# Shaping a minibinder against GD13993

The target is GD13993, from the melanogaster subgroup.

Target sequence: MPTFEEIVEKAKNFKNLPSKEEFLEFYGYYKQATVGDCNIEEPEDEEKKARYNAWKSKAGLTAEDAKAYYIEVYKKYAPQYE

Starting binder sequence: DEEEEEEELEEEAEELERLLRQALSNLRSVYRRAERELRELSGSGSAAERAKLEDYLRFYYNFAVDQLKDVSAKYAEVKEKLKKLKQ

The predicted pose of the binder on its target:
Amino acid sequence: MPTFEEIVEKAKNFKNLPSKEEFLEFYGYYKQATVGDCNIEEPEDEEKKARYNAWKSKAGLTAEDAKAYYIEVYKKYAPQYE
Amino acid sequence: DEEEEEEELEEEAEELERLLRQALSNLRSVYRRAERELRELSGSGSAAERAKLEDYLRFYYNFAVDQLKDVSAKYAEVKEKLKKLKQ
């Protein structure tokens, strides 16, 4: 069974870059898993707001659950990018 | 009680050290990929294709920077708590 850390490394080595929307799916769960609930104020900048919204939408998930969802996102995209 | 708290904080610090190494590795990976992709494009890519790639790599770069910042802040917090417990 691959660990969360192993899956993070595998996702880094995707042969092609995912779309920004696809990357934000990874980002939100990754931030929740590694940092916890979103603890910043909503930024005014639209690019930063996209990252903020992805992270904030995962608030309440435990680190364990967020790691599991990250792995599921990886499985969803892996056939496309490995 | 206090020994348990110290042990838990030390374990957290070790995890954050792993995350710091991962965050630095992520940043290095983005830089290396950017170098490779821009080199490959410069020989045959249009201005529009180059602009799209640069925007995308900046997006990835900002992700890596955000993570390093956030993990560094948590690590500093945990180290401060450990310092207080040891005194």
């Amino acid at each position: 069974m691959p660990t969360f850390e192993e899956i993070v490394e595998k996702a880094k080595n995707f042969k092609n870059l995912p779309s920004k929307e696809e990357f934000l799916e990874f980002y939100g769960y990754y931030k929740q898993a590694t940092v916890g609930d979103c603890n910043i104020e909503e930024p005014e900048d639209e690019e930063k707001k996209a990252r903020y919204n992805a992270w904030k939408s995962k608030a309440g998930l435990t680190a364990e659950d967020a790691k599991a969802y990250y792995i599921e996102v990886y499985k969803k995209y892996a056939p496309q990018y490995e | 009680d206090e020994e348990e708290e110290e042990e838990e904080l030390e374990e957290e610090a070790e995890e954050l050290e792993r995350l710091l190494r991962q965050a630095l590795s992520n940043l290095r990976s983005v830089y290396r990929r950017a170098e490779r992709e821009l080199r490959e494009l410069s020989g045959s890519g249009s201005a529009a294709e180059r602009a799209k790639l640069e925007d995308y790599l900046r997006f990835y770069y900002n992700f890596a920077v955000d993570q390093l910042k956030d993990v560094s802040a948590k690590y500093a917090e945990v180290k401060e708590k450990l310092k207080k417990l040891k005194q």

All structures and effects here are computed rather than measured, with each effect reflecting how a structure prediction model rates the interface.

## The contact faces of the two helices

The first variant, D55->E/Y60->H, alters helix 2 of the binder. D55 forms a salt bridge with target K20 and lies near the like-charged target E47, while Y60 rests against target L17 and F23. In this variant, the binder's predicted hold on the target is far weaker than that of the starting design. No reliable pose emerges. The smaller, more polar histidine may cover the hydrophobic patch poorly, although its effect cannot be separated from that of the longer acid.

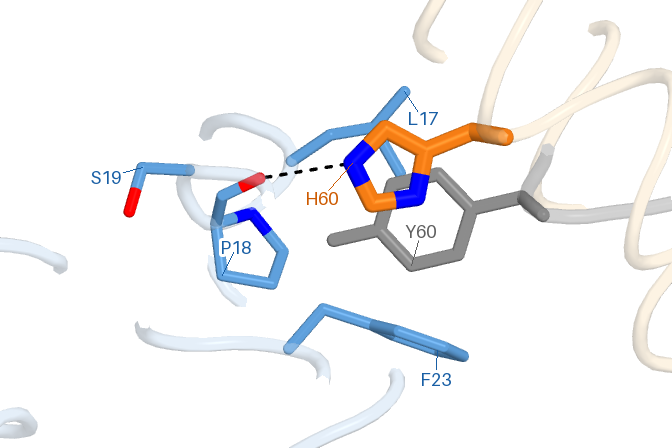
Y60->H is shown near target L17, P18, S19 and F23, with the old side chain in gray, the new one in orange and target residues in blue. Dashes in these pictures mark polar contacts in a single prediction; the text counts only contacts that most of the models share.

F59->L/F63->Y changes two rings on the same helix. F59 touches target K20, F23 and L24, and F63 touches target F23, Y27 and Y30. Relative to the starting design, the pair is predicted to strongly disfavor complex formation. The model cannot place the binder with confidence. Leucine gives up a flat aromatic face and tyrosine adds a hydroxyl that needs room and a partner, so either could spoil the fit.

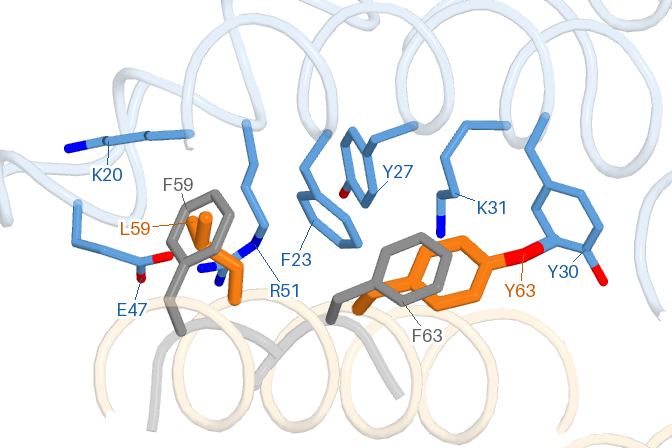
F59->L and F63->Y are shown among target K20, F23, Y27, Y30 and R51.

Consider next Q22->D/Q67->D. Binder Q22, on helix 1, hydrogen bonds to target Y30, and binder Q67, on helix 2, hydrogen bonds to target K31 and T34. Both also lean on that tyrosine. The change greatly hurts predicted binding and leaves no dependable pose. Aspartate is shorter than glutamine, is charged and lacks the amide's hydrogen bond donor, so it probably cannot stand in at one or both sites.

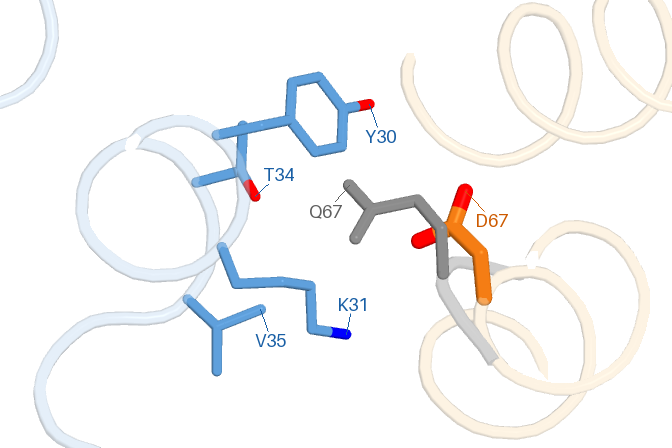
Q67->D is shown beside target Y30, K31, T34 and V35.

L19->M/S29->L lies on helix 1, where L19 contacts target T34 and S29 only grazes target K12. For predicted binding, the pair is detrimental. Neither new side chain finds a steady contact, and the binder shifts. Helix 2 picks up some interactions, but binder R18, Q22 and N26 lose their polar links to target E5, Y30 and K12, respectively. One of the new side chains may keep helix 1 from seating as before. The starting design remains the best design so far.

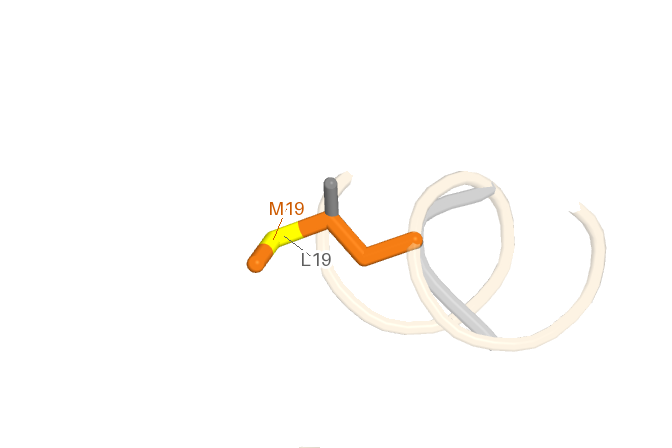
L19->M is shown with the old binder laid onto the new pose and no target residue close enough to draw.

## The aromatic patch and its flanks

F63->A removes the binder ring that meets target F23, Y27 and Y30. In this variant, the binder's modelled hold on the target is much stronger. A63 still touches target F23 and Y27. Binder E37, F59 and D70 gain packing against target L17, R51 and W55, respectively, although binder R58 loses its salt bridge to target E47. The likely explanation is that the target's own rings leave little room here, and a methyl group lets the surrounding surfaces settle together. This variant becomes the best design so far.

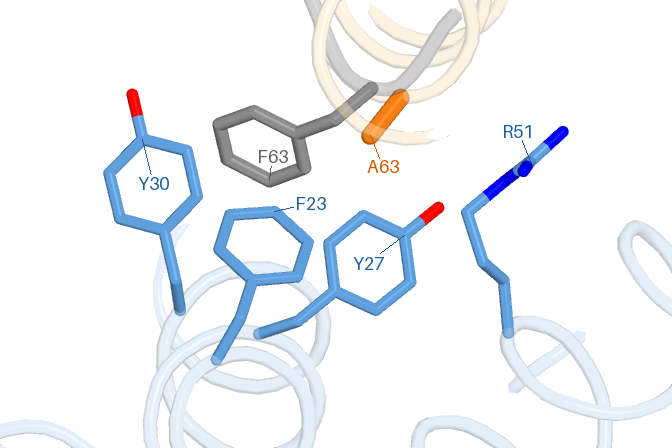
F63->A is shown facing target F23, Y27, Y30 and R51.

On that background, F59->Y adds a hydroxyl to a ring that contacts target K20, F23, L24, E47 and R51. Relative to the best design so far, the mutation seems in the prediction to disfavor complex formation. Tyrosine keeps most of these neighbors but loses target L24. Its polar tip may be hard to accommodate beside the leucine, and F59 stays.

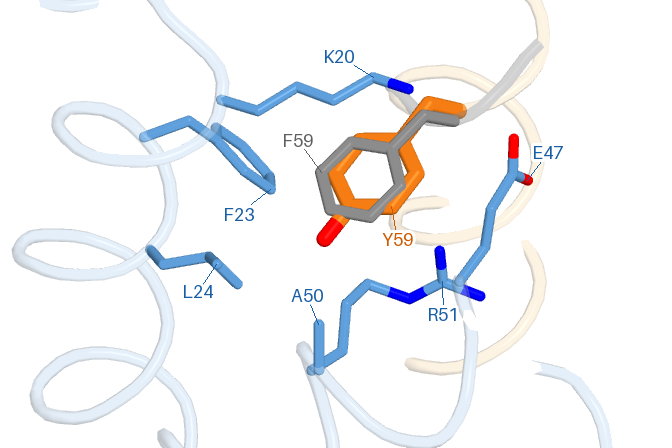
F59->Y is shown among target K20, F23, L24, E47 and R51.

Next comes Y56->V/Q67->Y. Binder Y56 lies against target L17 and K20 and hydrogen bonds to the backbone of target P18, while binder Q67 engages target Y30, K31 and T34. The pair helps predicted binding. V56 touches only target L17, which binder L57 now also reaches. Y67 preserves the hydrogen bond to target T34 and spreads across target Y30, K31 and V35. Broader packing with a retained polar contact is a plausible benefit, but neither mutation is tested alone. Both are carried forward.

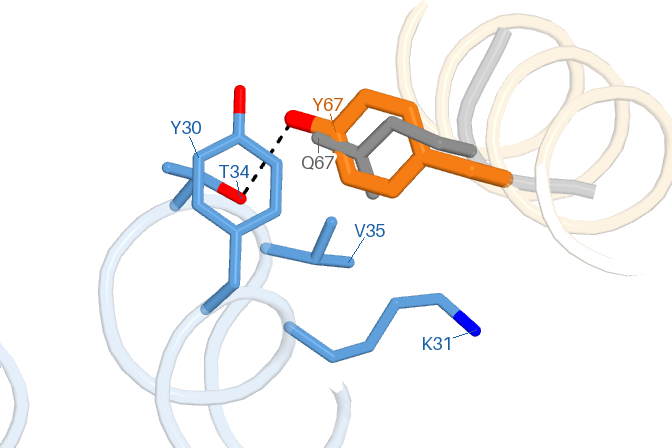
Q67->Y is shown against target Y30, K31, T34 and V35.

R33->K/F59->E involves both helices. Binder R33 hydrogen bonds to the target backbone at K12, F14 and K15 and rests on target L17, while binder F59 contacts target K20, F23, L24 and E47. For computed binding, the combination is highly detrimental, and no clear pose remains. Lysine probably cannot span backbone carbonyls as arginine's branched head does. Glutamate, meanwhile, would put a charge into a partly hydrophobic site near the acidic target E47.

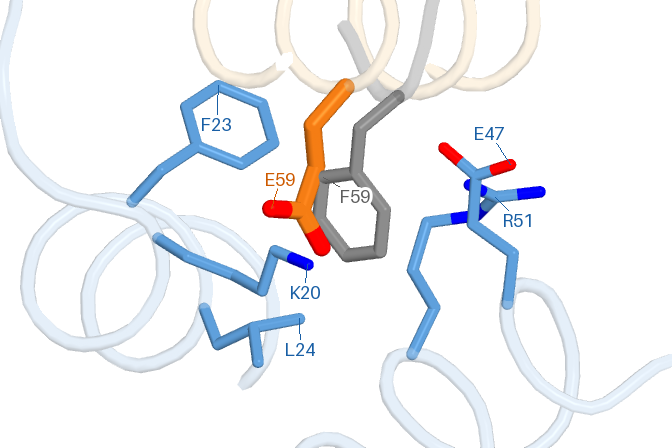
F59->E is shown among target K20, F23, L24, E47 and R51.

L57->M/V71->E changes two helix 2 residues, L57 touching target L17 and V71 just brushing target V35. In this variant, the binder's expected hold on the target is far weaker, and its placement becomes uncertain. Such modest contacts do not explain so large a loss.

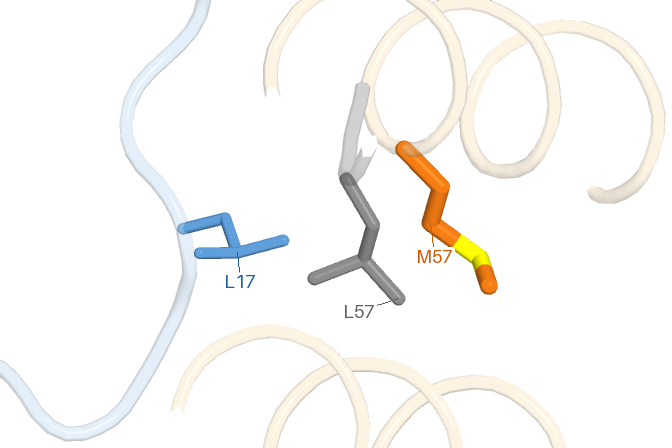
L57->M is shown next to target L17.

A63->L/V71->A enlarges the binder residue facing target F23 and Y27 and trims the one at the edge of target V35. Compared with the best design so far, it is predicted to disfavor complex formation sharply. No trustworthy pose results. Renewed crowding at binder position 63 would agree with the earlier gain from alanine, though V71->A may contribute.

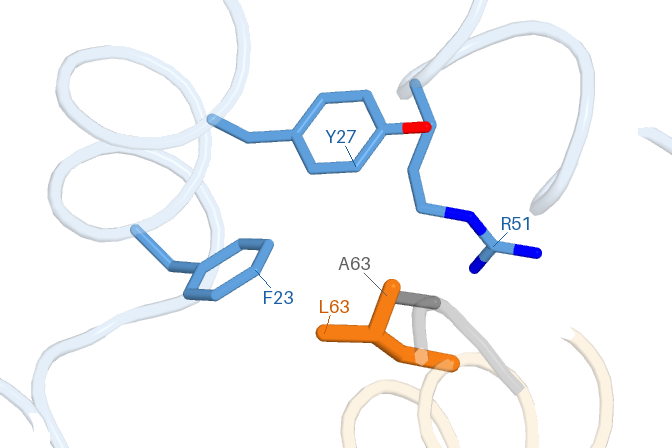
A63->L is shown facing target F23, Y27 and R51.

Now take N26->T, on helix 1, where the asparagine makes only glancing contact with target K12. It leaves predicted binding about the same. T26 hydrogen bonds to target K12 and binder R18 gains a salt bridge to target E5, while binder D70 loses its packing on target W55. These changes may offset one another, so a new hydrogen bond need not mean a better interface. The mutation is not kept.

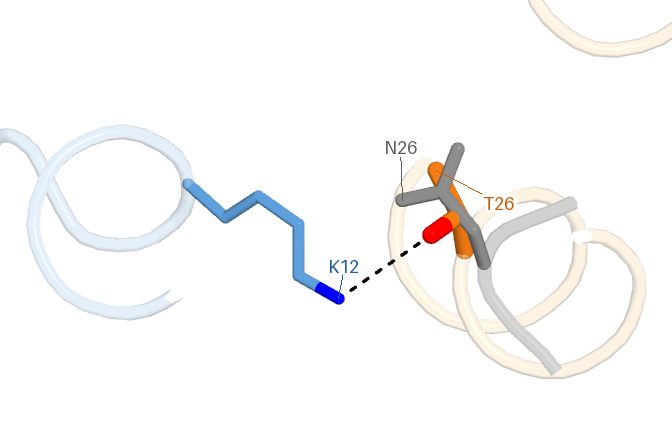
N26->T is shown beside target K12.

F59->I replaces the binder ring that lies among target K20, F23, L24 and E47. For modelled binding, this single mutation is severely detrimental. The binder no longer has a well-defined position. Isoleucine is also hydrophobic, which suggests that the site depends on the reach and flat shape of phenylalanine as well as its nonpolar character.

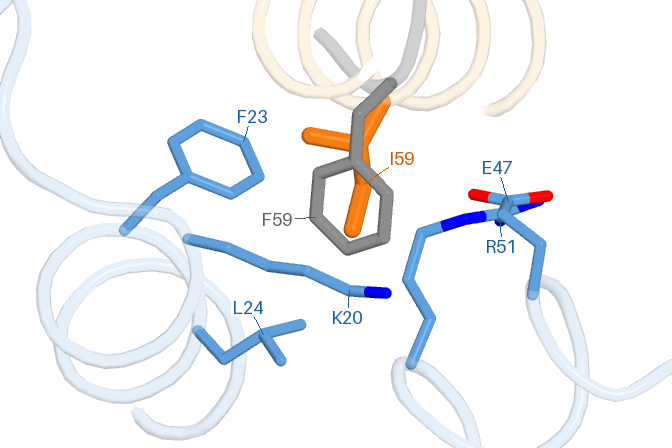
F59->I is shown among target K20, F23, L24, E47 and R51.

A63->F restores the original ring where the binder's alanine touches target F23 and Y27. In this variant, the predicted hold on the target is much weaker, and no convincing pose is found. The result supports the inference that space is limited. The starting design does adopt a pose with F63, so how well that bulk is tolerated probably depends on the other binder residues. The best design so far still carries Y56->V/F63->A/Q67->Y.

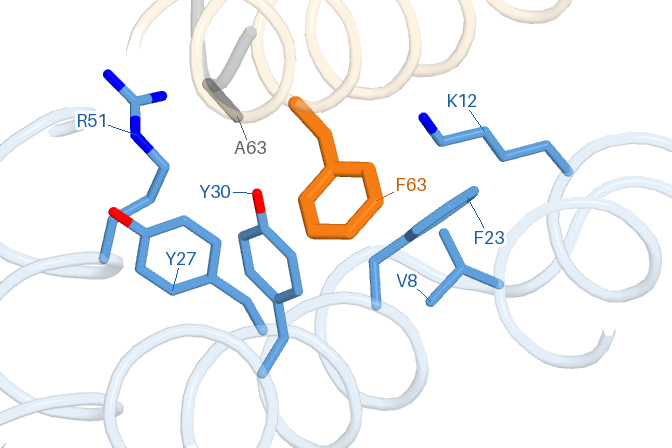
A63->F is shown with target V8, K12, F23, Y27, Y30 and R51.

## The target loop and the neighboring helices

E37->Q/V56->L lies beside the target loop running from F14 to S19. Binder E37, on helix 1, has no steady target contact, and binder V56 touches target L17. Relative to the best design so far, the pair is predicted to favor complex formation. Q37 rests on target N16 and hydrogen bonds to the backbone of target L17, while L56 extends across target L17, S19 and K20. Farther away, binder R18 pairs with target E5, and binder Q22 packs against target V8 and Y30. The amide and the longer hydrophobic side chain seem to fit the loop more fully, though their shares are unknown. Both mutations are carried forward.

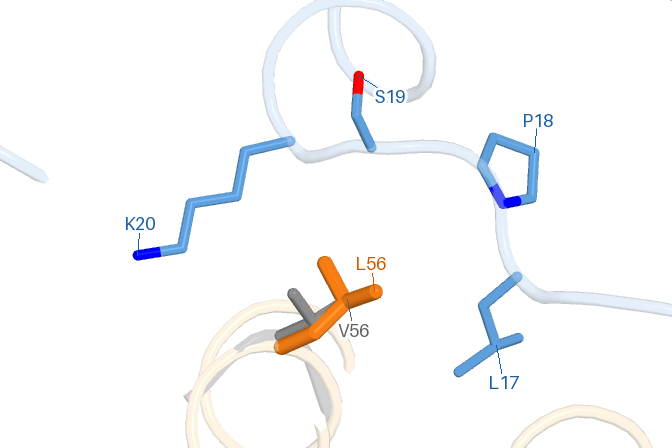
V56->L is shown along target L17, P18, S19 and K20.

Turn now to R18->E/R36->Q on helix 1. R18 forms the salt bridge with target E5, and R36 hydrogen bonds to target N16 and the backbone of target K15. The change hurts predicted binding. Neither replacement keeps a steady contact, and binder Q22 loses its hold on target V8 and Y30. Glutamate is probably repelled by target E5, and glutamine may be too short to reach the loop.

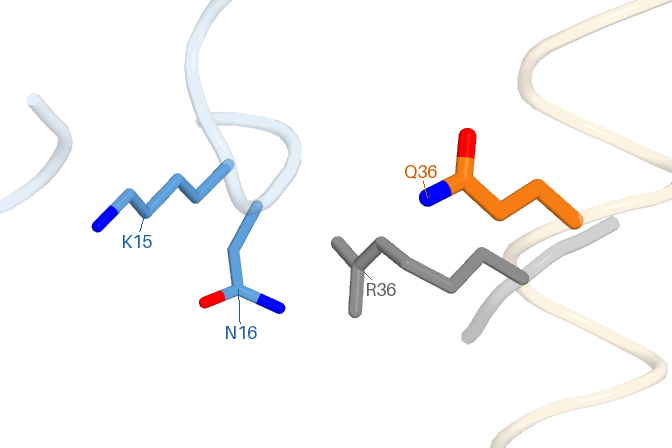
R36->Q is shown near target K15 and N16.

L19->E/L56->K puts charges in place of two binder leucines, L19 against target T34 and L56 against target L17, S19 and K20. For expected binding, this is strongly detrimental. E19 makes no lasting contact. K56 still touches target L17 and S19 and adds a hydrogen bond to the backbone of target L17, but it loses target K20, perhaps through charge repulsion. Binder R18 and Q22 also lose contacts, suggesting that helix 1 sits less securely.

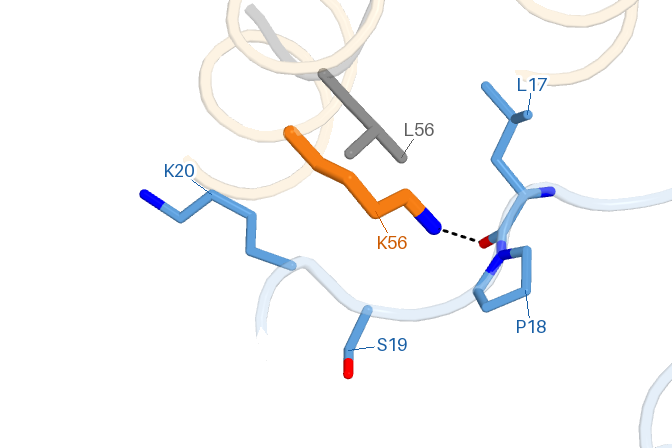
L56->K is shown along target L17, P18, S19 and K20.

R36->Q/Y67->W changes the binder arginine that bonds to target K15 and N16, along with the tyrosine that covers target Y30, K31 and V35 and bonds to target T34. In this variant, the binder's computed hold on the target is far weaker. Q36 again fails to engage the loop. W67 retains the hydrogen bond but loses target V35, and binder R18 and Q22 lose their polar links to target E5 and Y30. The larger ring may disturb the nearby helix 1 contacts, adding to any cost of removing the arginine.

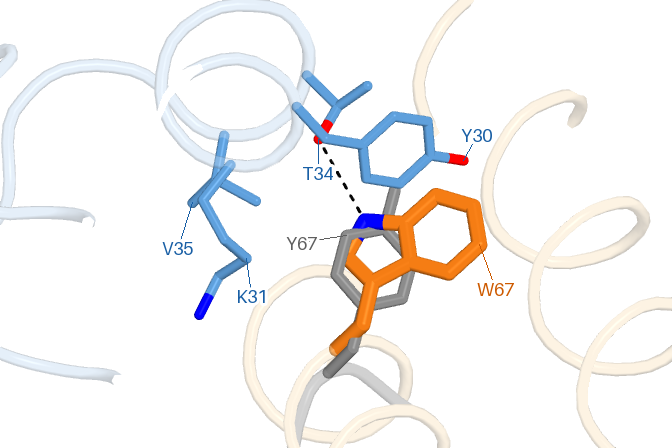
Y67->W is shown against target Y30, K31, T34 and V35.

## The center and rim together

Q37->E/F59->A alters the binder amide that meets target N16 and L17 and the ring that contacts target K20, F23, L24 and E47. Against the best design so far, it is predicted to disfavor complex formation heavily, and the model finds no reliable arrangement. Earlier designs adopt a pose with E37, whereas F59->I alone abolishes one, so loss of the ring is the likelier cause.

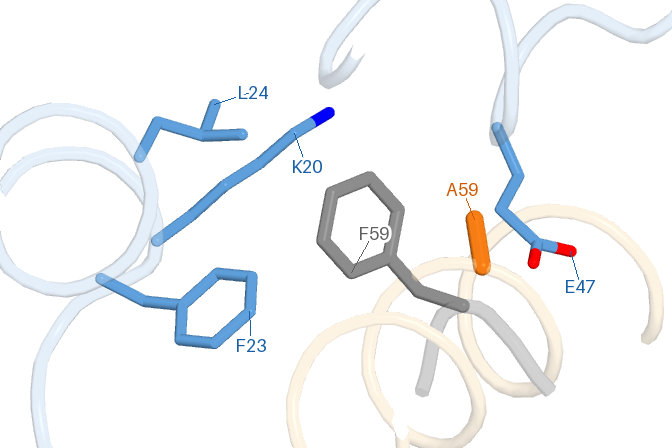
F59->A is shown among target K20, F23, L24 and E47.

Consider R18->Q/A63->L, where binder R18 pairs with target E5 and binder A63 nestles against target F23 and Y27. The pair greatly hurts predicted binding. Q18 has no steady partner, and L63 touches target F23 and R51 but not target Y27. Binder L19 and Q22 lose contacts as well. Extra bulk may again be holding the surfaces apart, with the missing salt bridge adding to the loss.

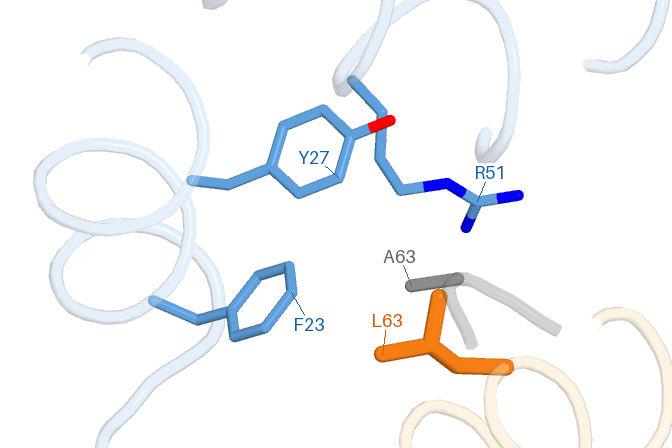
A63->L is shown with target F23, Y27 and R51.

## What the target wants from a binder

The best design overall carries E37->Q/Y56->L/F63->A/Q67->Y. Its interface is confidently modelled, and its predicted binding is far better than that of the starting design.

Final binder sequence: DEEEEEEELEEEAEELERLLRQALSNLRSVYRRAERQLRELSGSGSAAERAKLEDLLRFYYNAAVDYLKDVSAKYAEVKEKLKKLKQ

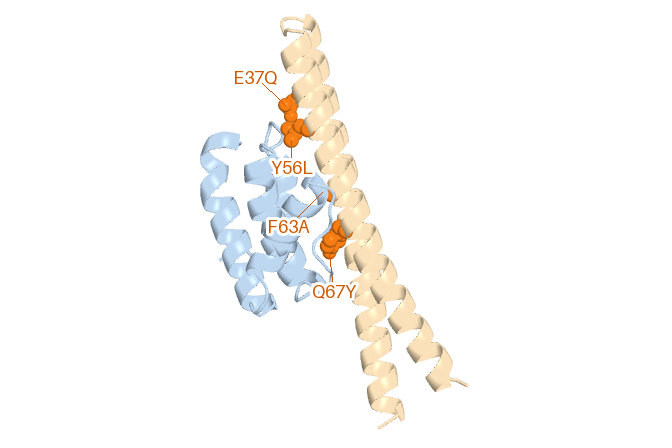
The whole final complex is shown with the target in pale blue, the binder in pale orange and the side chains that differ from the start as orange spheres.

At the center, the predictions favor a large and a small side chain on successive turns of binder helix 2: phenylalanine at 59, against target K20, F23 and L24, and alanine at 63, against target F23 and Y27. These preferences have the firmest support, because single mutations isolate them.

On the flanks, where the evidence comes from paired mutations, the predictions favor tyrosine at binder position 67, which combines packing with a hydrogen bond to target T34. Around target L17, they favor the nonpolar surfaces of binder L56 and Y60, with binder R33, R36 and Q37 supplying long hydrogen bond donors to the target backbone. Binder R18, L19 and Q22 appear to secure helix 1 through a salt bridge, packing and a hydrogen bond. The final model also pairs binder D55, R58, D66 and D70 with the opposite charges of target K20, E47, R51 and K31, though no variant isolates their value.

The predictions argue against bulk at binder position 63 and against removing or hydroxylating the ring at 59. Less directly, they disfavor acids at binder positions 18, 19, 22 and 67, lysine at 56, tryptophan at 67 and shorter replacements for the arginines that face the loop. They also suggest caution at binder L57 and V71, where light contact with the target is no assurance that a change is harmless.